An exposed stretch of β-strand poses a particular chemical problem: a binder must cover its nonpolar side chains while leaving the polar backbone groups with hydrogen-bond partners. The site here, formed by strands with neighbouring loops and a helix, lies on a helix-turn-helix transcriptional regulator from Faecalicoccus. The binder is a nanobody.

Target sequence: MIQSHIRVKEILACFYQHRKLNYLFSSSSHSYFEFTYVDAGNLYTVVDDKEYILHSSQCMVYYPNQKHSQFTNAFSGCSCLTILFEMEMNIPESLKNKIILASQQIRLEMKRFIKEIQFDSWMHTEMSLVIFQRILIQALLEQRNSKKESRELVTDDELEPILLYIENHMDKDISVEELCRIFSVSRSSLQSMFRNDLNLTPKQYIADVKMKRAKLLLQEHGYTISEIAYQLGYHSLYYFSRKFKAYFGISPSEYTKSLPQ

Starting nanobody: EVQLVESGGGLVQPGGSLRLSCAASGFTISRYWMSWVRQAPGKGLEWIGRIFDKGVTEYNPSLKSLVTISRDNSKNTLYLQMNSLRAEDTATYYCARVSSKLQVDDDDFDIWGQGTTVTVSS

Structure prediction before any mutation:
Amino acid sequence: MIQSHIRVKEILACFYQHRKLNYLFSSSSHSYFEFTYVDAGNLYTVVDDKEYILHSSQCMVYYPNQKHSQFTNAFSGCSCLTILFEMEMNIPESLKNKIILASQQIRLEMKRFIKEIQFDSWMHTEMSLVIFQRILIQALLEQRNSKKESRELVTDDELEPILLYIENHMDKDISVEELCRIFSVSRSSLQSMFRNDLNLTPKQYIADVKMKRAKLLLQEHGYTISEIAYQLGYHSLYYFSRKFKAYFGISPSEYTKSLPQ
Amino acid sequence: EVQLVESGGGLVQPGGSLRLSCAASGFTISRYWMSWVRQAPGKGLEWIGRIFDKGVTEYNPSLKSLVTISRDNSKNTLYLQMNSLRAEDTATYYCARVSSKLQVDDDDFDIWGQGTTVTVSS
């Protein structure tokens, strides 16, 4: 008989925050679970060295001791709900390193949760646990069925491989024409996929991912500005610096001087 | 009346350590989320970290190796321990109370202390 028991032991904290343009929360890890739900906008996250983009109505579960960071691009911020929690037993790893699309059912439960934590009424702690436990159970049920339901709900199966390709080849000068060739899609189809799902052009997405990576690398203090530019496939330090300044409002050298160290 | 008062600032040599205190009055510190924030001369505010009502802490990742936030509920006092200090850590340090657990954003602090100045210089 298949046994799948989950039980939330305690919600340690929960909070809702607006993240402005070009927000960066660099690498962190902790011993508790973290659930992040994007209510509006887009949130980029790196989890165990893999990059993900959480769009509106998408979630991610960070497992204990997973190294993760979060950031936004130059075009939109995000609003997100974060829940820090402990489990009595581990969540099945089927949610680990996965983007969870919040179905209408999950979104309704999220609204109930948000409403519940606003009231400091008798038994609100117990009710919040029940609601959050339902959210986790529903996510697990939907993940089990995800391959079949993705055929019915969303046509972005074609987009995810393209995003992964871009993220894995940031060290190169990636062209739109190359993407069209590799993935056998027309330029107009590629443009539509990116606009519809990301509200960006493919060129804007490539530049944005590279710029955010550049900012993280500068913050880590392991490379010169020239080294970072070339690692990200830029052939001109001047061009890289202008792109960086256009995205962040200051040059890479000015940014490095502003860092705490 | 509700008040936060920081203390423990001063001059410290590079590589040194310092513990800042934030005494709260007019409310129970363990019922609220509390944060430390700093402002270097001529710079904007930089979030250091927070302690939630249940005692869990979260830090700005760029400062995590430098700082530890703690509290003593019997003294209604919040602490910031800073180690391996550098000239870049010269700033005015504030403690602040988070106003709400929901709809919290960058401007979510309803009570601020007056600040205490830390100067890291040889």

Residues are numbered sequentially along each chain, not by an antibody scheme. Each variant is compared with its parent, the best design so far. All structures and binding effects are computed, and only experiments could confirm them.

## Val56Ala

In the binder's CDR2, Val56 rests against the target's Leu12 and Tyr32. What happens to binding if it becomes alanine?

Predicted binding decreases, so the parent stays. No reliable pose emerges, but alanine is probably too short to cover these two side chains.

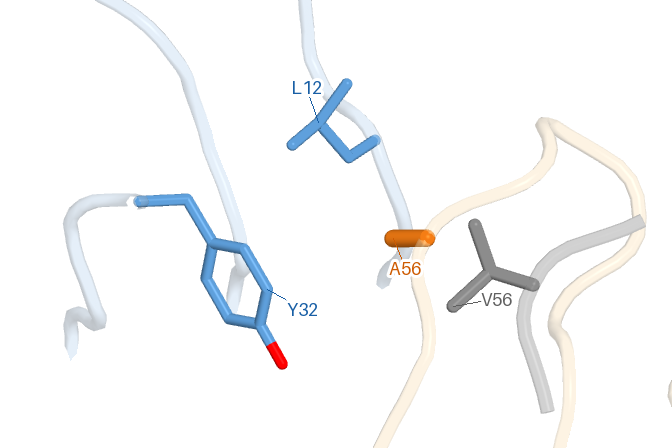
Val56Ala, with the old side chain in gray, the new one in orange and target Leu12 and Tyr32 in blue. Here and below, any dashes link polar atoms that lie close in one sampled model; the text follows the consensus of the predictions, so the two can differ.

## Thr57Arg

Thr57 of CDR2 hydrogen-bonds through its backbone to target Tyr32. Is binding weaker or stronger with arginine here?

Neither, by prediction, and the mutation is dropped. Arginine keeps the same bond, which presumably depends little on the side chain.

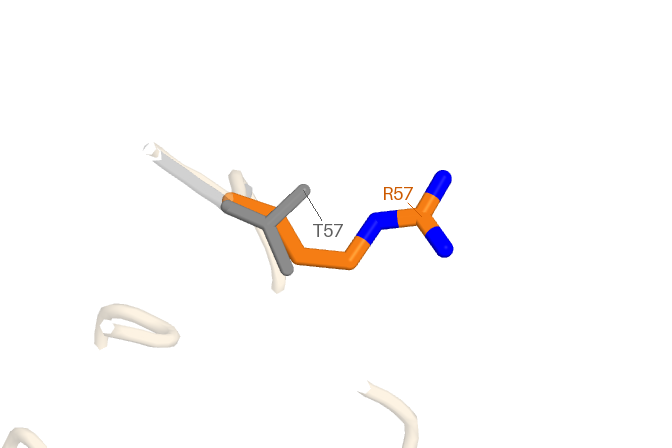
Thr57Arg, with no target residue near enough to draw.

## Val104Asp

Val104 of CDR3 only grazes target Gln17 and His18. How should Val104Asp rank against the parent?

Far below it in predicted binding, so valine stays. The variant cannot be placed with confidence. One possible cost is stripping water from a carboxylate at the interface.

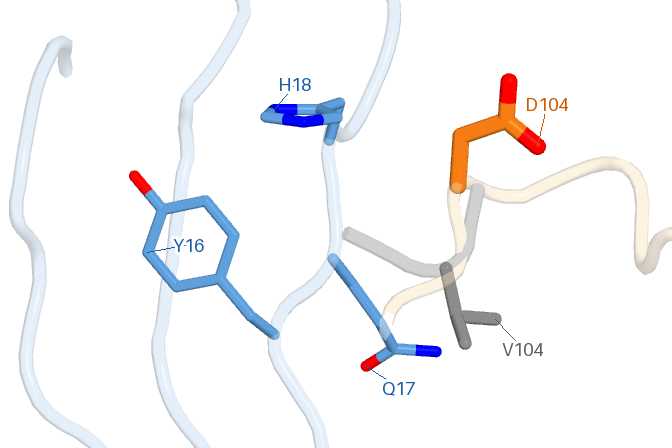
Val104Asp beside target Tyr16, Gln17 and His18.

## Phe52His and Asp53Arg

In CDR2, Phe52 lies against target Ala13, Phe15 and Leu84, while Asp53 brushes target Leu12. What happens to binding with histidine at 52 and arginine at 53?

Computed binding falls sharply, and the pair is discarded. There is no dependable pose. A more polar ring on a hydrophobic patch could be responsible, as could the charge reversal, but the two cannot be separated.

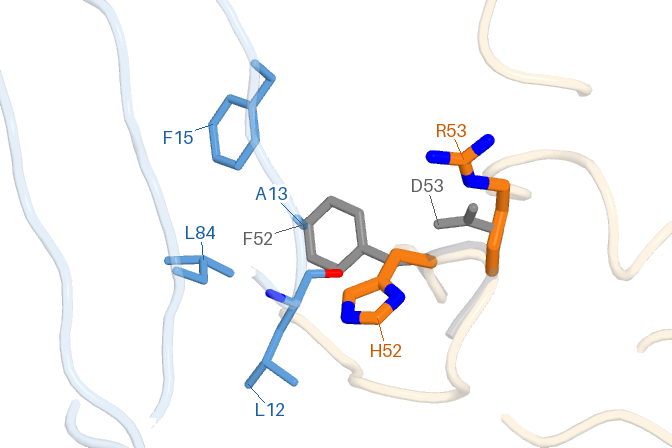
Phe52His and Asp53Arg laid onto the parent's pose, with target Leu12, Ala13, Phe15 and Leu84.

## Trp33Phe

Trp33 of CDR1 contacts target Cys14 and Phe15. Is binding weaker or stronger with phenylalanine?

Much stronger, the prediction says, and this variant becomes the parent. Phe33 retains only the Phe15 contact. Binder Arg31 gains a salt bridge to target Asp120 and binder Val104 reaches Phe15, while binder Leu102 leaves target Tyr16. The smaller ring may let the loops settle more favorably.

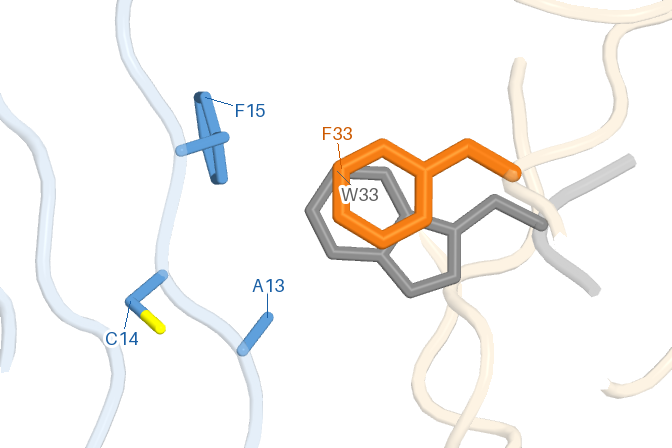
Trp33Phe with target Ala13, Cys14 and Phe15.

## Thr57Trp and Leu102Gln

Binder Thr57 now just skims target Tyr32, and Leu102 of CDR3 packs against target Ile117 and Gln118. Where should a variant with Thr57Trp and Leu102Gln rank?

Far below the parent in modelled binding, so neither mutation is kept. No trustworthy pose results. Losing leucine's nonpolar packing is a plausible cause, though the bulky tryptophan may also matter.

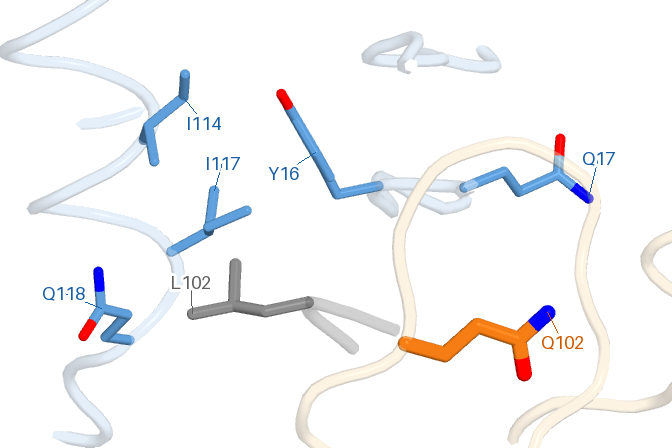
Leu102Gln laid onto the parent's pose, with target Tyr16, Gln17, Ile114, Ile117 and Gln118.

## Val56Tyr

Binder Val56 still sits against target Leu12 and Tyr32. What does introducing tyrosine do to binding?

Predicted binding drops steeply, and valine stays. Tyr56 touches Leu12 but loses Tyr32, and binder Glu58 comes away from target Phe25. Since alanine also fares worse, this spot seems to suit a side chain of about valine's size.

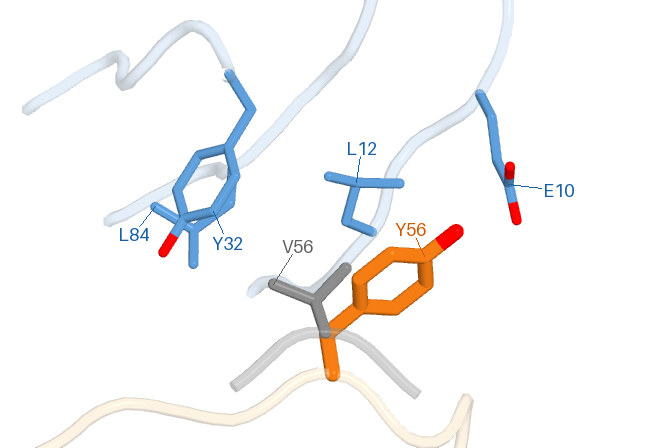
Val56Tyr among target Glu10, Leu12, Tyr32 and Leu84.

## Gln103Leu

Gln103 of CDR3 leans on target His18. Does leucine here make binding weaker or stronger?

Weaker, as computed, so the parent stands. Leu103 contacts target Tyr16 and Pro260 instead. The binder loses both Arg31's salt bridge to target Asp120 and a backbone hydrogen bond from its Lys101 to Tyr16, which may outweigh the new packing.

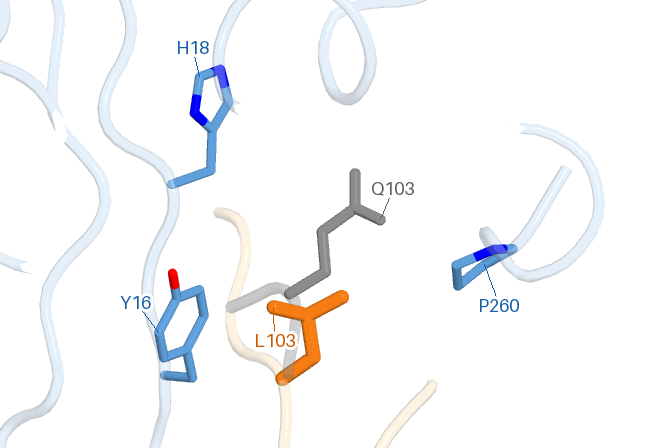
Gln103Leu with target Tyr16, His18 and Pro260.

## Leu102Ile

Binder Leu102 meets target Ile117 and Gln118. How should a variant with its isomer, isoleucine, rank?

About level with the parent in predicted binding, and leucine is retained. Ile102 keeps both contacts and adds target Tyr16, suggesting that either aliphatic shape fits. Binder Asp105 reaches target Lys20, and binder Asp106 hydrogen-bonds to target Gln17. Perhaps offsetting this, binder Arg50 nears the like-charged target Arg19, and binder Val104 loses target Phe15.

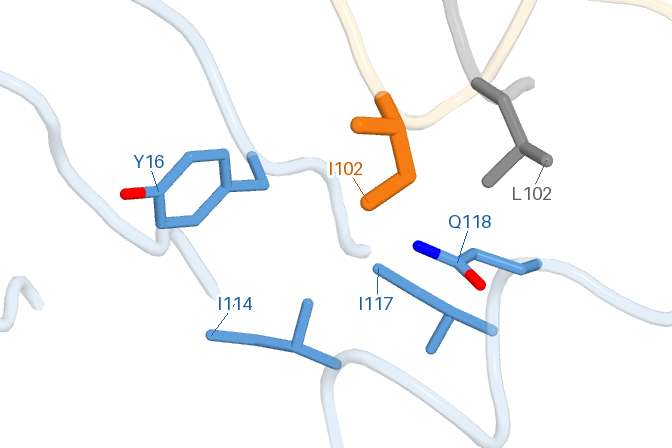
Leu102Ile with target Tyr16, Ile114, Ile117 and Gln118.

## Glu58Gln and Gln103Thr

Glu58 of CDR2 lies on target Phe25, and binder Gln103 on target His18. What happens to binding when Glu58Gln and Gln103Thr are introduced together?

Predicted binding increases, and both are carried forward. Gln58 keeps Phe25, while Thr103 only grazes target Tyr16 and His18. Binder Leu102 gains packing against target Cys14 and Phe15, plus a backbone-to-backbone hydrogen bond with Tyr16. The binder gives up Arg31's salt bridge, Phe33's contact with Phe15 and Phe52's with target Leu84. Closer pairing with the strand may explain the gain, but neither mutation can be credited alone.

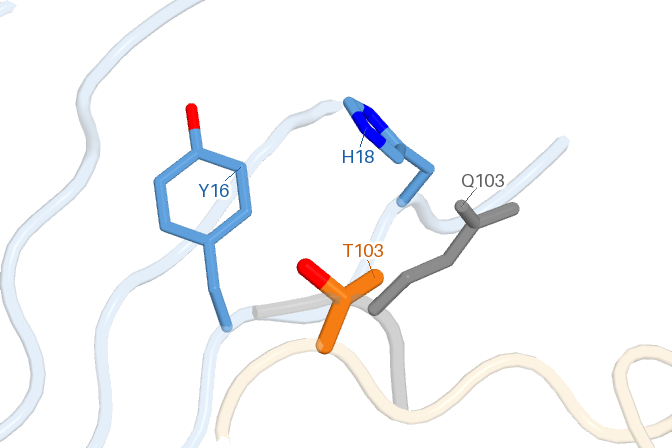
Gln103Thr beside target Tyr16 and His18.

## Thr57Ile

Binder Thr57 has only a glancing contact with target Tyr32. Is binding weaker or stronger with isoleucine?

Neither is expected, so threonine remains. Ile57 touches Tyr32 just as lightly. As with arginine, the side chain appears to contribute little.

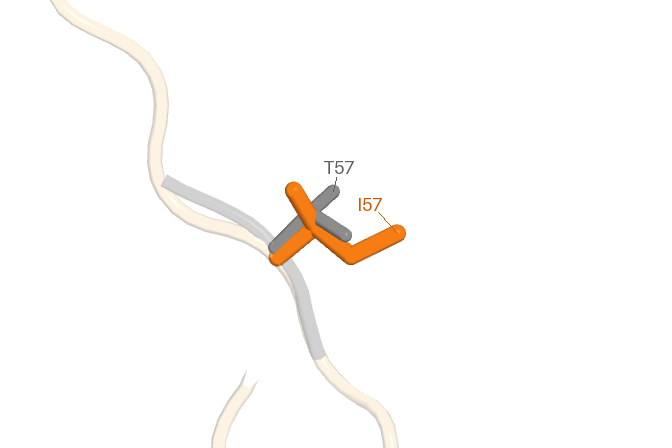
Thr57Ile, with no target residue close enough to show.

## Val98Tyr

Val98 of CDR3 makes no consistent contact with the target. How should Val98Tyr rank against the parent?

Above it in computed binding, making this the new parent. Tyr98 also lacks a lasting contact with the target, so the contacts do not explain the gain.

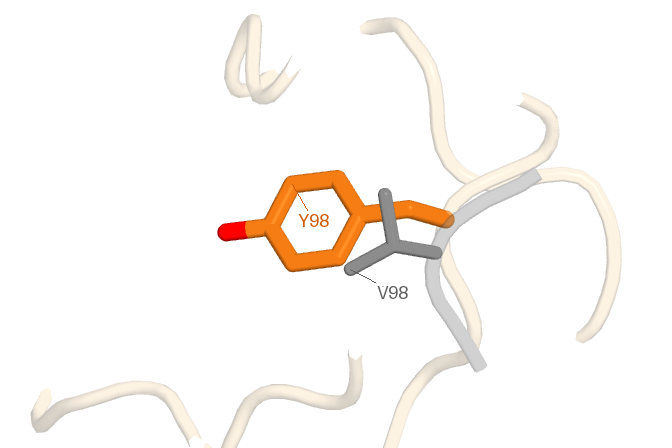
Val98Tyr, with no target residue within drawing range.

## Val104Trp

Binder Val104 now packs against target Phe15 and Gln17, and its backbone hydrogen-bonds to that of target Tyr16. What happens to binding with tryptophan here?

Modelled binding decreases, and valine is kept. Trp104 preserves those contacts and adds a backbone bond to target His18. Binder Phe52, Leu102 and Asp106 also gain target Leu84, Ile117 and Gln17, respectively. However, Leu102 loses its packing against target Cys14, Phe15 and Tyr16, so the large ring may cost its neighbour more than it adds.

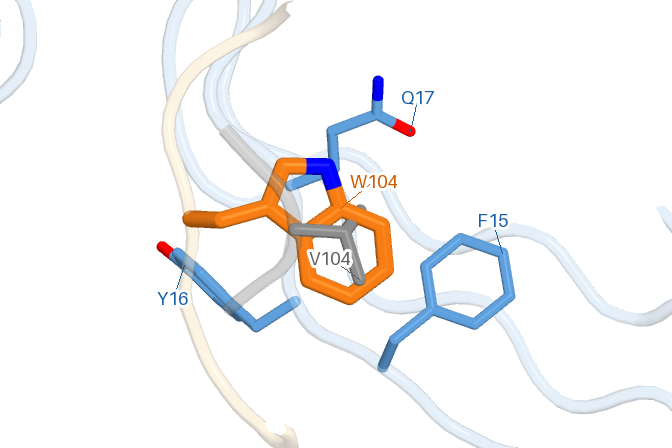
Val104Trp with target Phe15, Tyr16 and Gln17.

## Tyr59Val

Tyr59 of CDR2 scarcely reaches target Phe25. Is binding weaker or stronger with valine?

Neither: predicted binding is about the same, and the parent stays. Val59 makes a similarly faint contact, suggesting that the ring adds little.

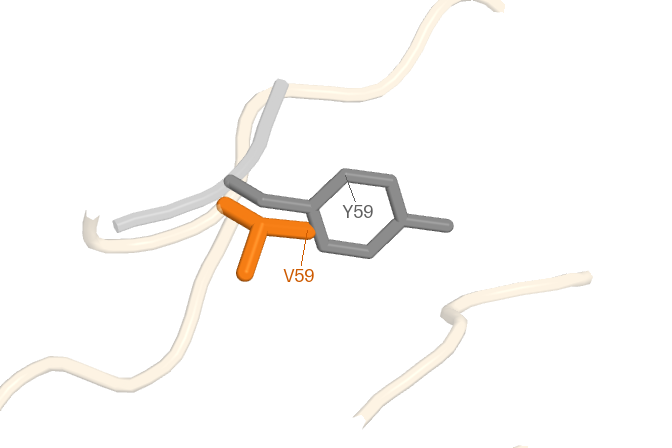
Tyr59Val, with no target residue near enough to appear.

## What the target wants

The best design carries Trp33Phe, Glu58Gln, Val98Tyr and Gln103Thr. It is predicted to bind far better than the starting nanobody, through a confidently modelled interface.

Final sequence: EVQLVESGGGLVQPGGSLRLSCAASGFTISRYFMSWVRQAPGKGLEWIGRIFDKGVTQYNPSLKSLVTISRDNSKNTLYLQMNSLRAEDTATYYCARYSSKLTVDDDDFDIWGQGTTVTVSS

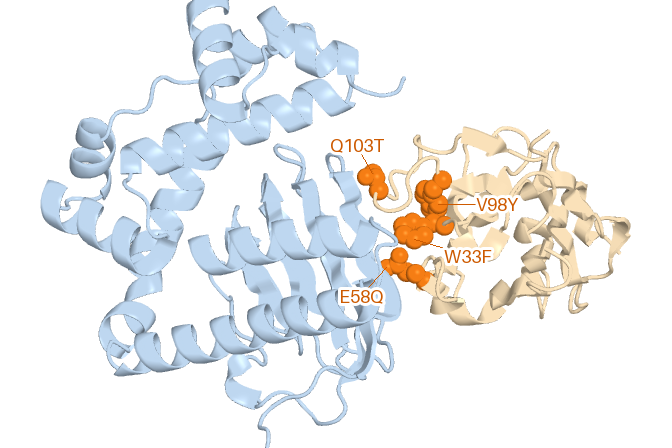
The final complex, with the target in pale blue, the binder in pale orange and side chains that differ from the start as orange spheres.

The predictions favor a CDR3 that pairs with the target strand, where binder Leu102 and Val104 hydrogen-bond to the backbone of Tyr16 and cover Phe15, and binder Asp105 engages His18. In CDR2, Phe52 covers target Ala13 and Phe15, and Val56 fits against target Leu12 and Tyr32. Binder Trp47, Gln58 and Pro61 gather on target Phe25, while binder Lys54 and Lys64 bond to the target's backbone.

The favored side chains are leucine or isoleucine at 102, compact valines at 56 and 104, phenylalanine over tryptophan at 33, tyrosine at 98, and Gln58 together with Thr103. Positions 57 and 59 tolerate the single mutations tried. The predictions argue against shrinking or greatly enlarging residue 56, placing a negative charge or a bulky ring at 104, or using leucine at 103. More polar residues at 52 and 102 also look risky, though each is tested only alongside another mutation.